Client: The target is a metazoan BolA: MAAETELELEIKKKLTDQLEPTHIELKDISGGCGKSFEVLIVSEKFKDKPLLERHRLVNGILSEEIKLLHAFSQKTYTPEQWHKMNN
The starting antibody Fv is: VH: EVQLVQSGAEVKKPGESLKISCKGSGYTFTSRIIGWVRQMPGKGLEWMGDIIIYSGYATYSEKFKVQVTISADKSISTAYLQWSSLKASDTAMYYCARAEPVSSRTYTIYFAYWGQGTLVTVSS VL: DIVMTQTPLSLSVTPGQPASISCRSSQSSLYSNGDKNLHWYLQKPGQSPQLLIYKVSSRASGVPDRFSGSGSGTDFTLKISRVEAEDVGVYYCSQQRALRITFGQGTKVEIK

Consultant: Every structure and outcome here is a computed prediction, with no binding measurements behind it.

Client: Numbering sequentially along each chain, what happens with heavy-chain Ile51 to Val plus Tyr107 to Arg?

Consultant: A large predicted loss. Heavy-chain Tyr107 lies against target Lys12 and Lys13, while Ile51 only grazes the latter. The variant cannot be placed reliably. Arginine may repel those lysines, though neither replacement is tested alone.

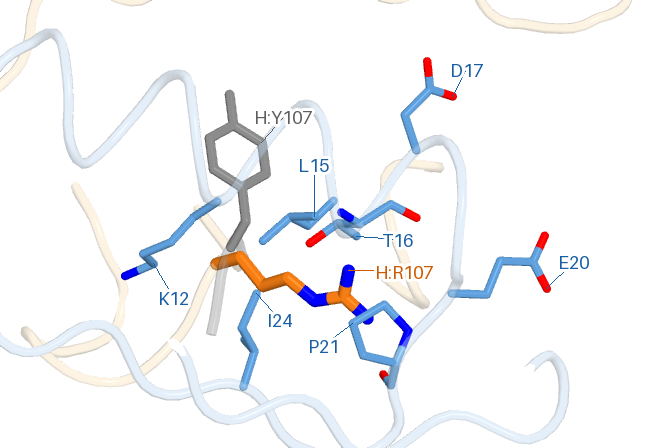
Heavy-chain Tyr107 to Arg, overlaid on the earlier pose, with the old side chain gray, the new orange, and target residues including Lys12 and Thr16 blue. Throughout, dashed lines are the polar contacts of just the one model drawn; a bond that most other predictions lack is treated as absent in the text.

Client: What about heavy-chain Tyr54 to Asn with Thr59 to Ile?

Consultant: The pair is predicted to be very harmful. The original residues touch target Glu6 and Lys13, respectively. No dependable pose emerges afterward, so the responsible replacement is unclear.

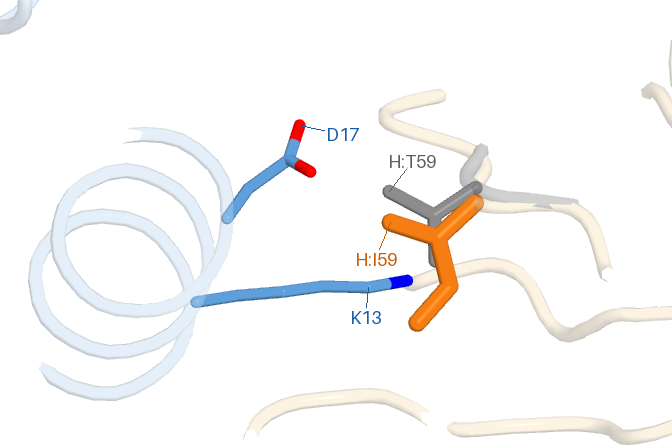
Heavy-chain Thr59 to Ile, overlaid on the earlier pose near target Lys13 and Asp17.

Client: And heavy-chain Arg32 to Ser with Ser55 to Glu?

Consultant: The predicted effect is strongly negative. The arginine hydrogen-bonds to target Glu4's backbone and touches Leu9, while heavy-chain Ser55 hydrogen-bonds to target Glu10. The new contacts are uncertain, but removing positive charge and adding negative charge plausibly suits this acidic patch poorly.

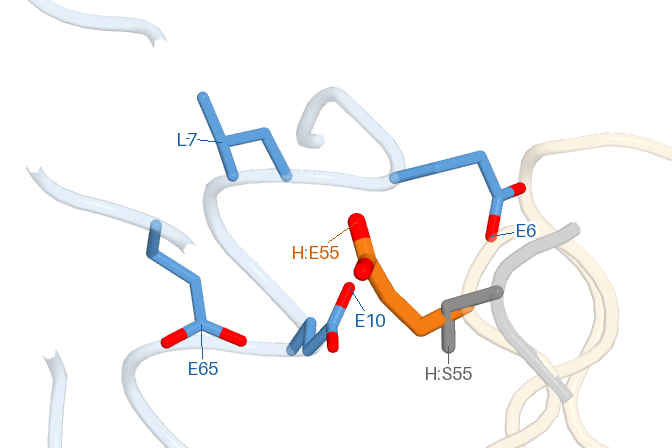
Heavy-chain Ser55 to Glu, overlaid on the earlier pose near target Glu6 and Glu10.

Client: How does heavy-chain Ile52 to Ser fare?

Consultant: It is a predicted loss. Isoleucine rests against Leu9, Glu10 and Lys13 on the target helix. Serine yields no trustworthy pose and is probably too small and polar to cover that surface.

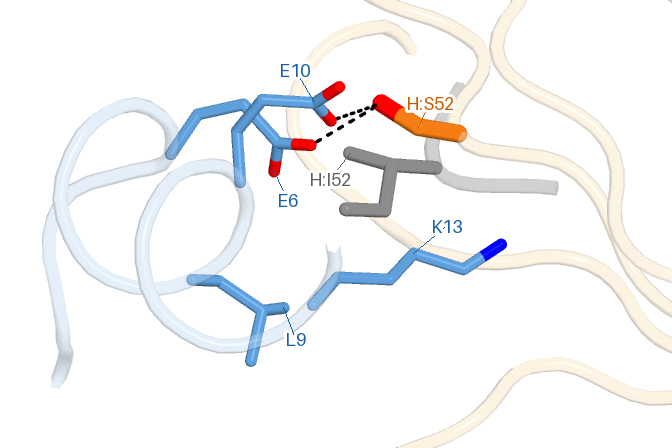
Heavy-chain Ile52 to Ser beside target Leu9, Glu10 and Lys13.

Client: What of heavy-chain Tyr57 to His with Ser104 to Gly?

Consultant: They are predicted to be harmless but no improvement, so the start remains the incumbent. Histidine keeps tyrosine's contacts with target Lys13 and Lys14, trading a hydrogen bond to Asp17 for one to Glu10. Glycine preserves the backbone hydrogen bond to target Lys12, which needs no binder side chain.

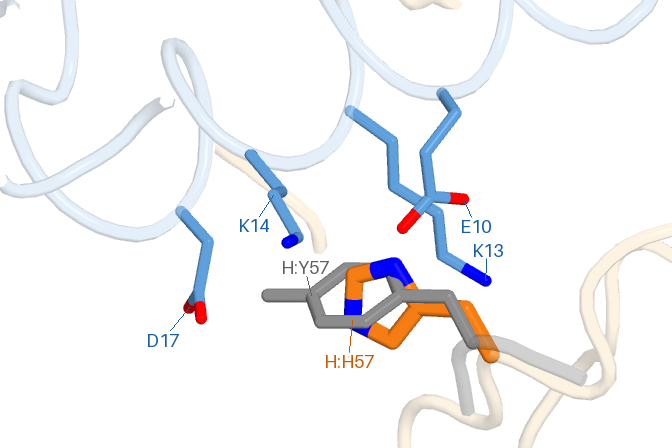
Heavy-chain Tyr57 to His among target Glu10, Lys13, Lys14 and Asp17.

Client: And light-chain Leu99 to Thr?

Consultant: A large predicted gain makes this design the incumbent. Leucine touches target Lys13, Thr16 and Asp17. Threonine gives up the lysine, keeps the others and hydrogen-bonds to the aspartate, suggesting that a compact hydroxyl-bearing residue suits this polar spot. Heavy-chain Tyr107 also gains contact with target Leu9 and Thr16.

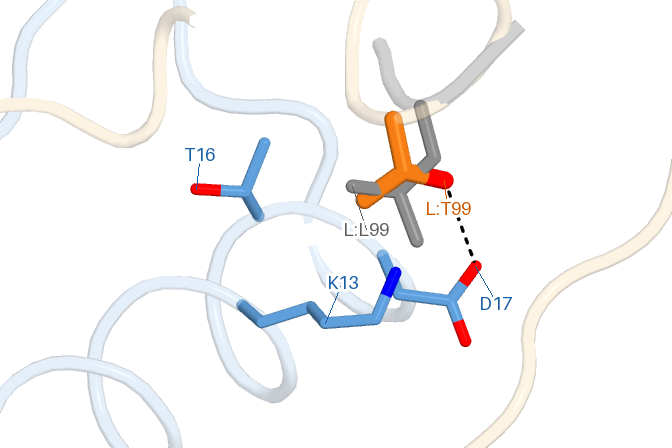
Light-chain Leu99 to Thr beside target Lys13, Thr16 and Asp17.

Client: On that background, what does heavy-chain Tyr107 to Asp do?

Consultant: It is predicted to be very harmful. Tyrosine now spans target Leu9, Lys12, Lys13 and Thr16, and hydrogen-bonds to Lys13. Aspartate leaves the pose unresolved. Complementary charge apparently cannot substitute for the broad ring.

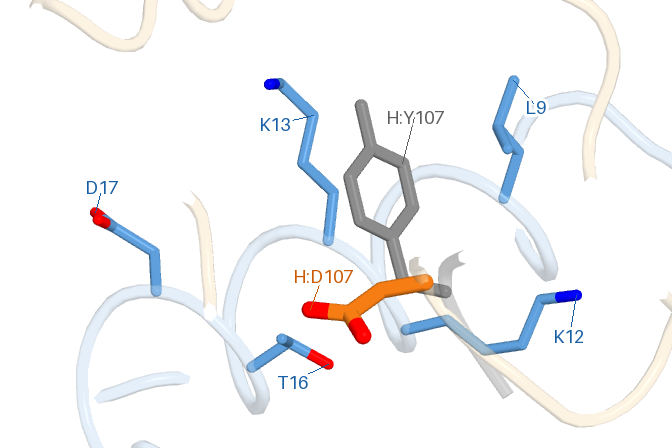
Heavy-chain Tyr107 to Asp, overlaid on the earlier pose near target Leu9, Lys12, Lys13 and Thr16.

Client: How about heavy-chain Arg32 to Asn?

Consultant: The predicted effect is negative. In the incumbent, arginine hydrogen-bonds to the backbone of target Glu4 and Thr5 and forms a salt bridge with Glu6. Asparagine merely brushes Glu6, probably lacking both the reach and the charge.

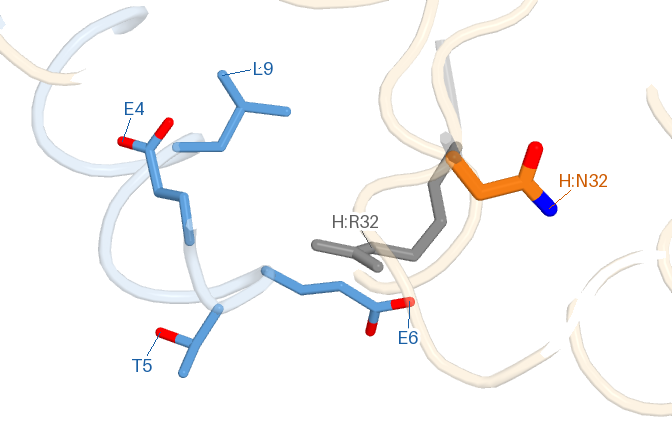
Heavy-chain Arg32 to Asn near target Glu4, Thr5 and Glu6.

Client: And heavy-chain Tyr54 to Phe?

Consultant: The prediction is neutral, and the incumbent stays. Either ring leans on target Glu6, so the hydroxyl seems dispensable.

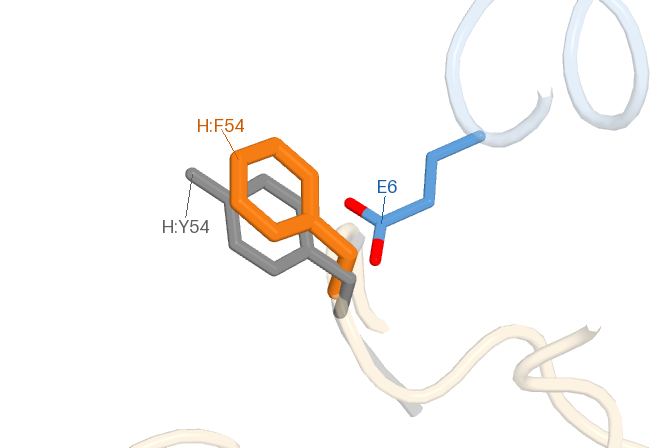
Heavy-chain Tyr54 to Phe beside target Glu6.

Client: What happens with light-chain Thr99 to Asn?

Consultant: A large predicted loss. Asparagine still touches and hydrogen-bonds to target Asp17 but loses Thr16. Leucine offers that packing without the bond, so threonine's advantage may lie in supplying both.

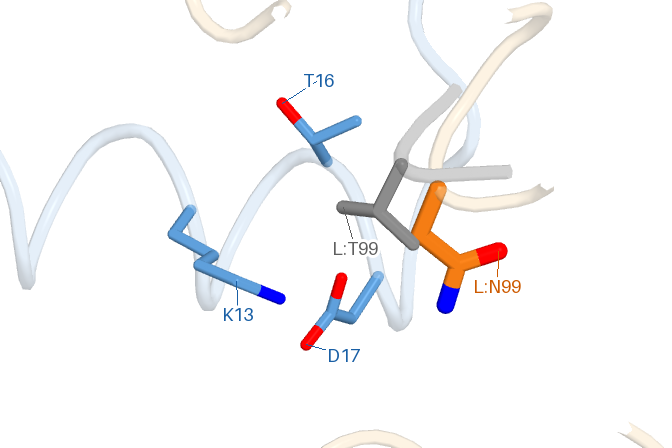
Light-chain Thr99 to Asn near target Thr16 and Asp17.

Client: What about heavy-chain Tyr107 to Leu with light-chain Ser32 to Thr?

Consultant: Together they are predicted to be very harmful. The tyrosine covers the target helix, while the serine hydrogen-bonds to Thr22 and His23 on the target strand. With no reliable pose for the variant, either replacement could be responsible.

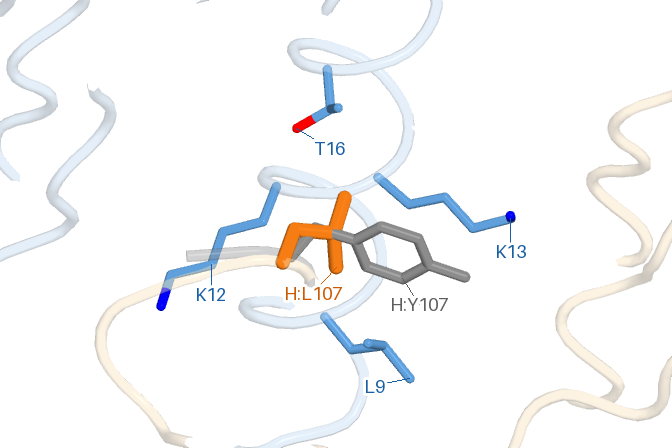
Heavy-chain Tyr107 to Leu among target Leu9, Lys12, Lys13 and Thr16.

Client: And heavy-chain Ile52 to Val with Tyr107 to Phe?

Consultant: This design is a predicted loss. Valine loses isoleucine's contact with target Leu9. Phenylalanine retains the ring contacts but cannot hydrogen-bond to target Lys13. The missing carbon, the missing hydroxyl or both may matter.

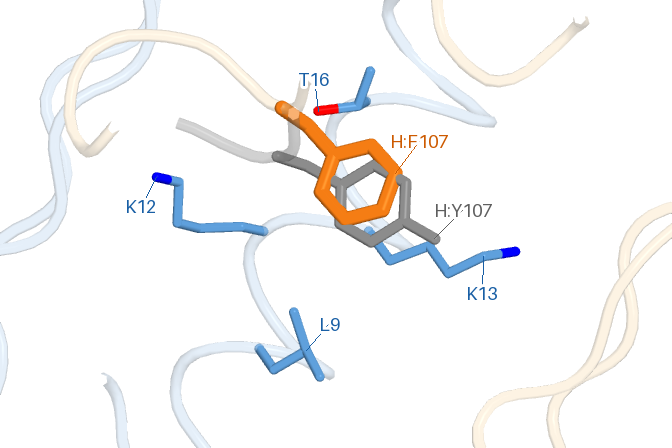
Heavy-chain Tyr107 to Phe among target Leu9, Lys12, Lys13 and Thr16.

Client: How does heavy-chain Asp50 to Glu fare?

Consultant: Essentially no change is predicted, so aspartate stays. Its salt bridge with target Lys13 gives way to a backbone hydrogen bond, while heavy-chain Tyr57 and Thr59 gain contacts with that lysine, perhaps compensating.

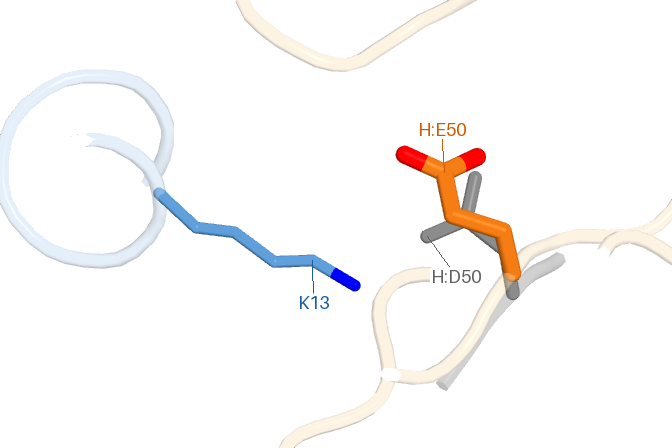
Heavy-chain Asp50 to Glu beside target Lys13.

Client: What of heavy-chain Ile52 to Thr with Ser104 to Asp?

Consultant: Their predicted effect is negative. Threonine hydrogen-bonds to target Glu10 and Lys13 but no longer touches Leu9, and aspartate loses serine's backbone hydrogen bond to target Lys12. The new polar contacts apparently fall short of offsetting the combined cost.

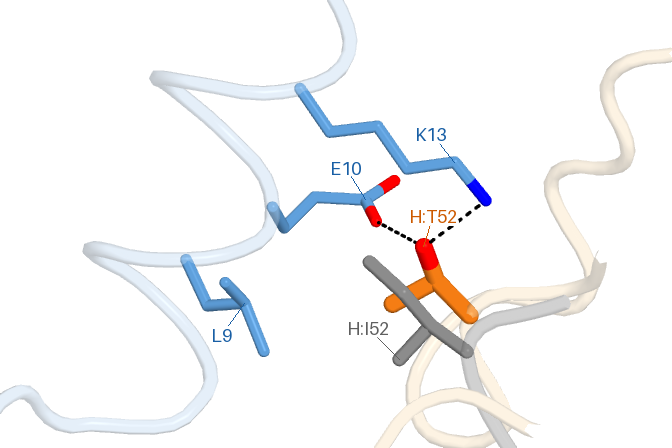
Heavy-chain Ile52 to Thr near target Leu9, Glu10 and Lys13.

Client: And heavy-chain Pro101 to Gln?

Consultant: It is predicted to be helpful and joins the incumbent. Proline scarcely reaches target Glu4, whereas glutamine hydrogen-bonds to both Glu4 and Lys12. A longer polar side chain seems to bridge the gap to these charged residues.

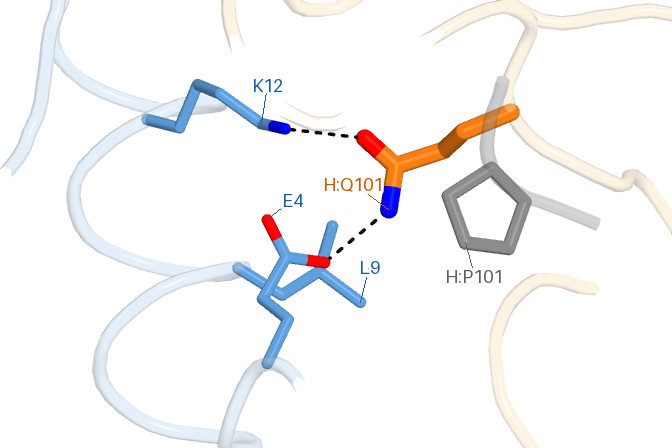
Heavy-chain Pro101 to Gln near target Glu4, Leu9 and Lys12.

Client: What does heavy-chain Ile33 to Thr do?

Consultant: It brings a predicted loss. Isoleucine sits against target Leu9, while threonine only skims Leu9 and Lys13. This suggests that the target leucine favors a nonpolar partner.

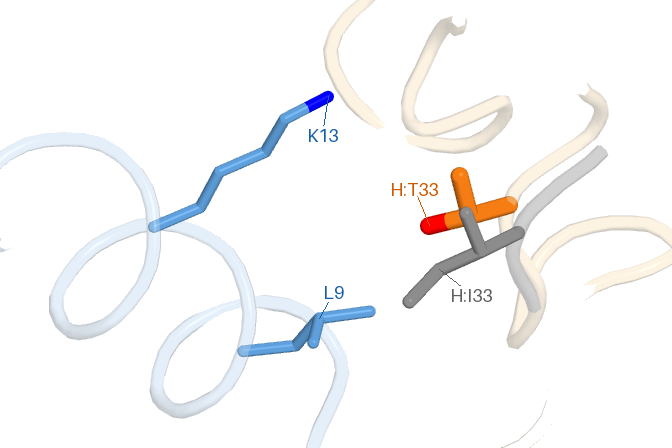
Heavy-chain Ile33 to Thr beside target Leu9 and Lys13.

Client: How about heavy-chain Ile52 to Leu with Gln101 to Arg?

Consultant: The predicted effect is positive, and both carry forward. Leucine keeps isoleucine's contacts with target Leu9, Glu10 and Lys13. Arginine exchanges glutamine's hydrogen bonds for a salt bridge with target Glu4 and contact with Leu9, although it approaches the positive Lys12. That exchange may explain the gain, but neither replacement can be credited alone.

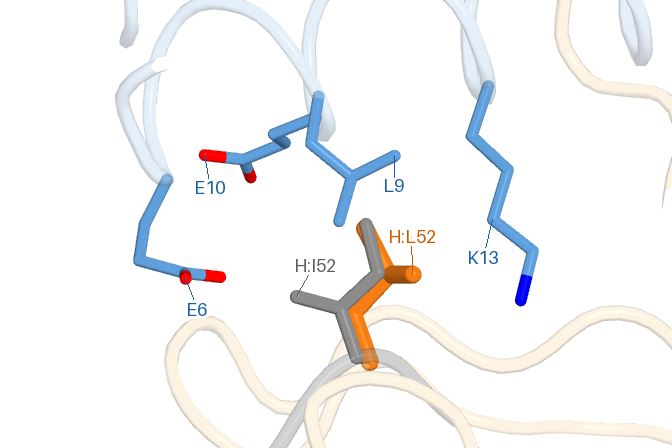
Heavy-chain Ile52 to Leu near target Leu9, Glu10 and Lys13.

Client: And light-chain Ala98 to Arg?

Consultant: It is predicted to be very harmful. Alanine touches target Glu20. Arginine keeps that contact and also reaches target Asp17, hydrogen-bonding to its backbone. However, heavy-chain Tyr57 loses its hydrogen bond to that aspartate and heavy-chain Thr59 stops resting against it, so the added bulk may disturb its neighbors.

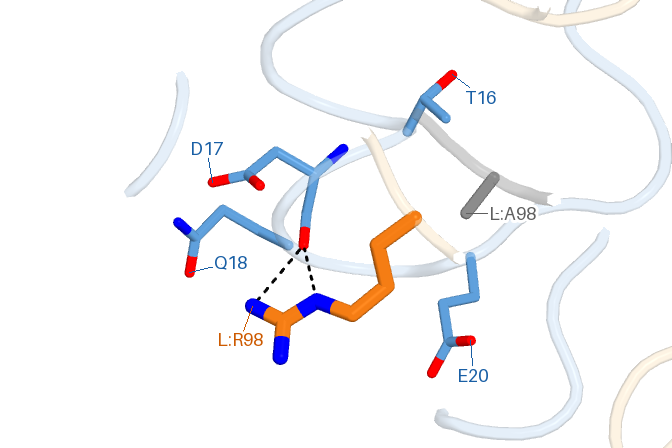
Light-chain Ala98 to Arg near target Asp17 and Glu20.

Client: Which design ranks highest overall?

Consultant: The one combining light-chain Leu99 to Thr with heavy-chain Ile52 to Leu and Pro101 to Arg, a large predicted gain over the start with a confidently modelled interface: VH: EVQLVQSGAEVKKPGESLKISCKGSGYTFTSRIIGWVRQMPGKGLEWMGDILIYSGYATYSEKFKVQVTISADKSISTAYLQWSSLKASDTAMYYCARAERVSSRTYTIYFAYWGQGTLVTVSS VL: DIVMTQTPLSLSVTPGQPASISCRSSQSSLYSNGDKNLHWYLQKPGQSPQLLIYKVSSRASGVPDRFSGSGSGTDFTLKISRVEAEDVGVYYCSQQRATRITFGQGTKVEIK

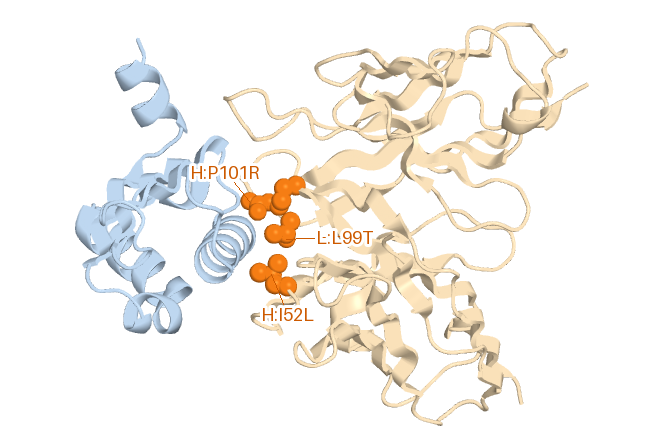
The final complex, with the target pale blue, the binder pale orange and side chains differing from the start as orange spheres.

Client: What does this target want from a binder?

Consultant: The predictions favor covering its helix around Leu9 and Lys13 with heavy-chain Ile33, leucine or isoleucine at heavy-chain 52, and heavy-chain Tyr107. They favor long, positive side chains facing target Glu4 and Glu6, as heavy-chain Arg32 and Arg101 provide, though glutamine at 101 also improves on proline. At light-chain 99 they prefer threonine, which touches target Thr16 while hydrogen-bonding to Asp17.

They tolerate either acidic residue at heavy-chain 50, phenylalanine at 54, and histidine at 57 together with glycine at 104. They argue against small polar residues at heavy-chain 33 and 52, asparagine at heavy-chain 32 or light-chain 99, removing the ring at heavy-chain 107, and crowding target Asp17 with arginine at light-chain 98.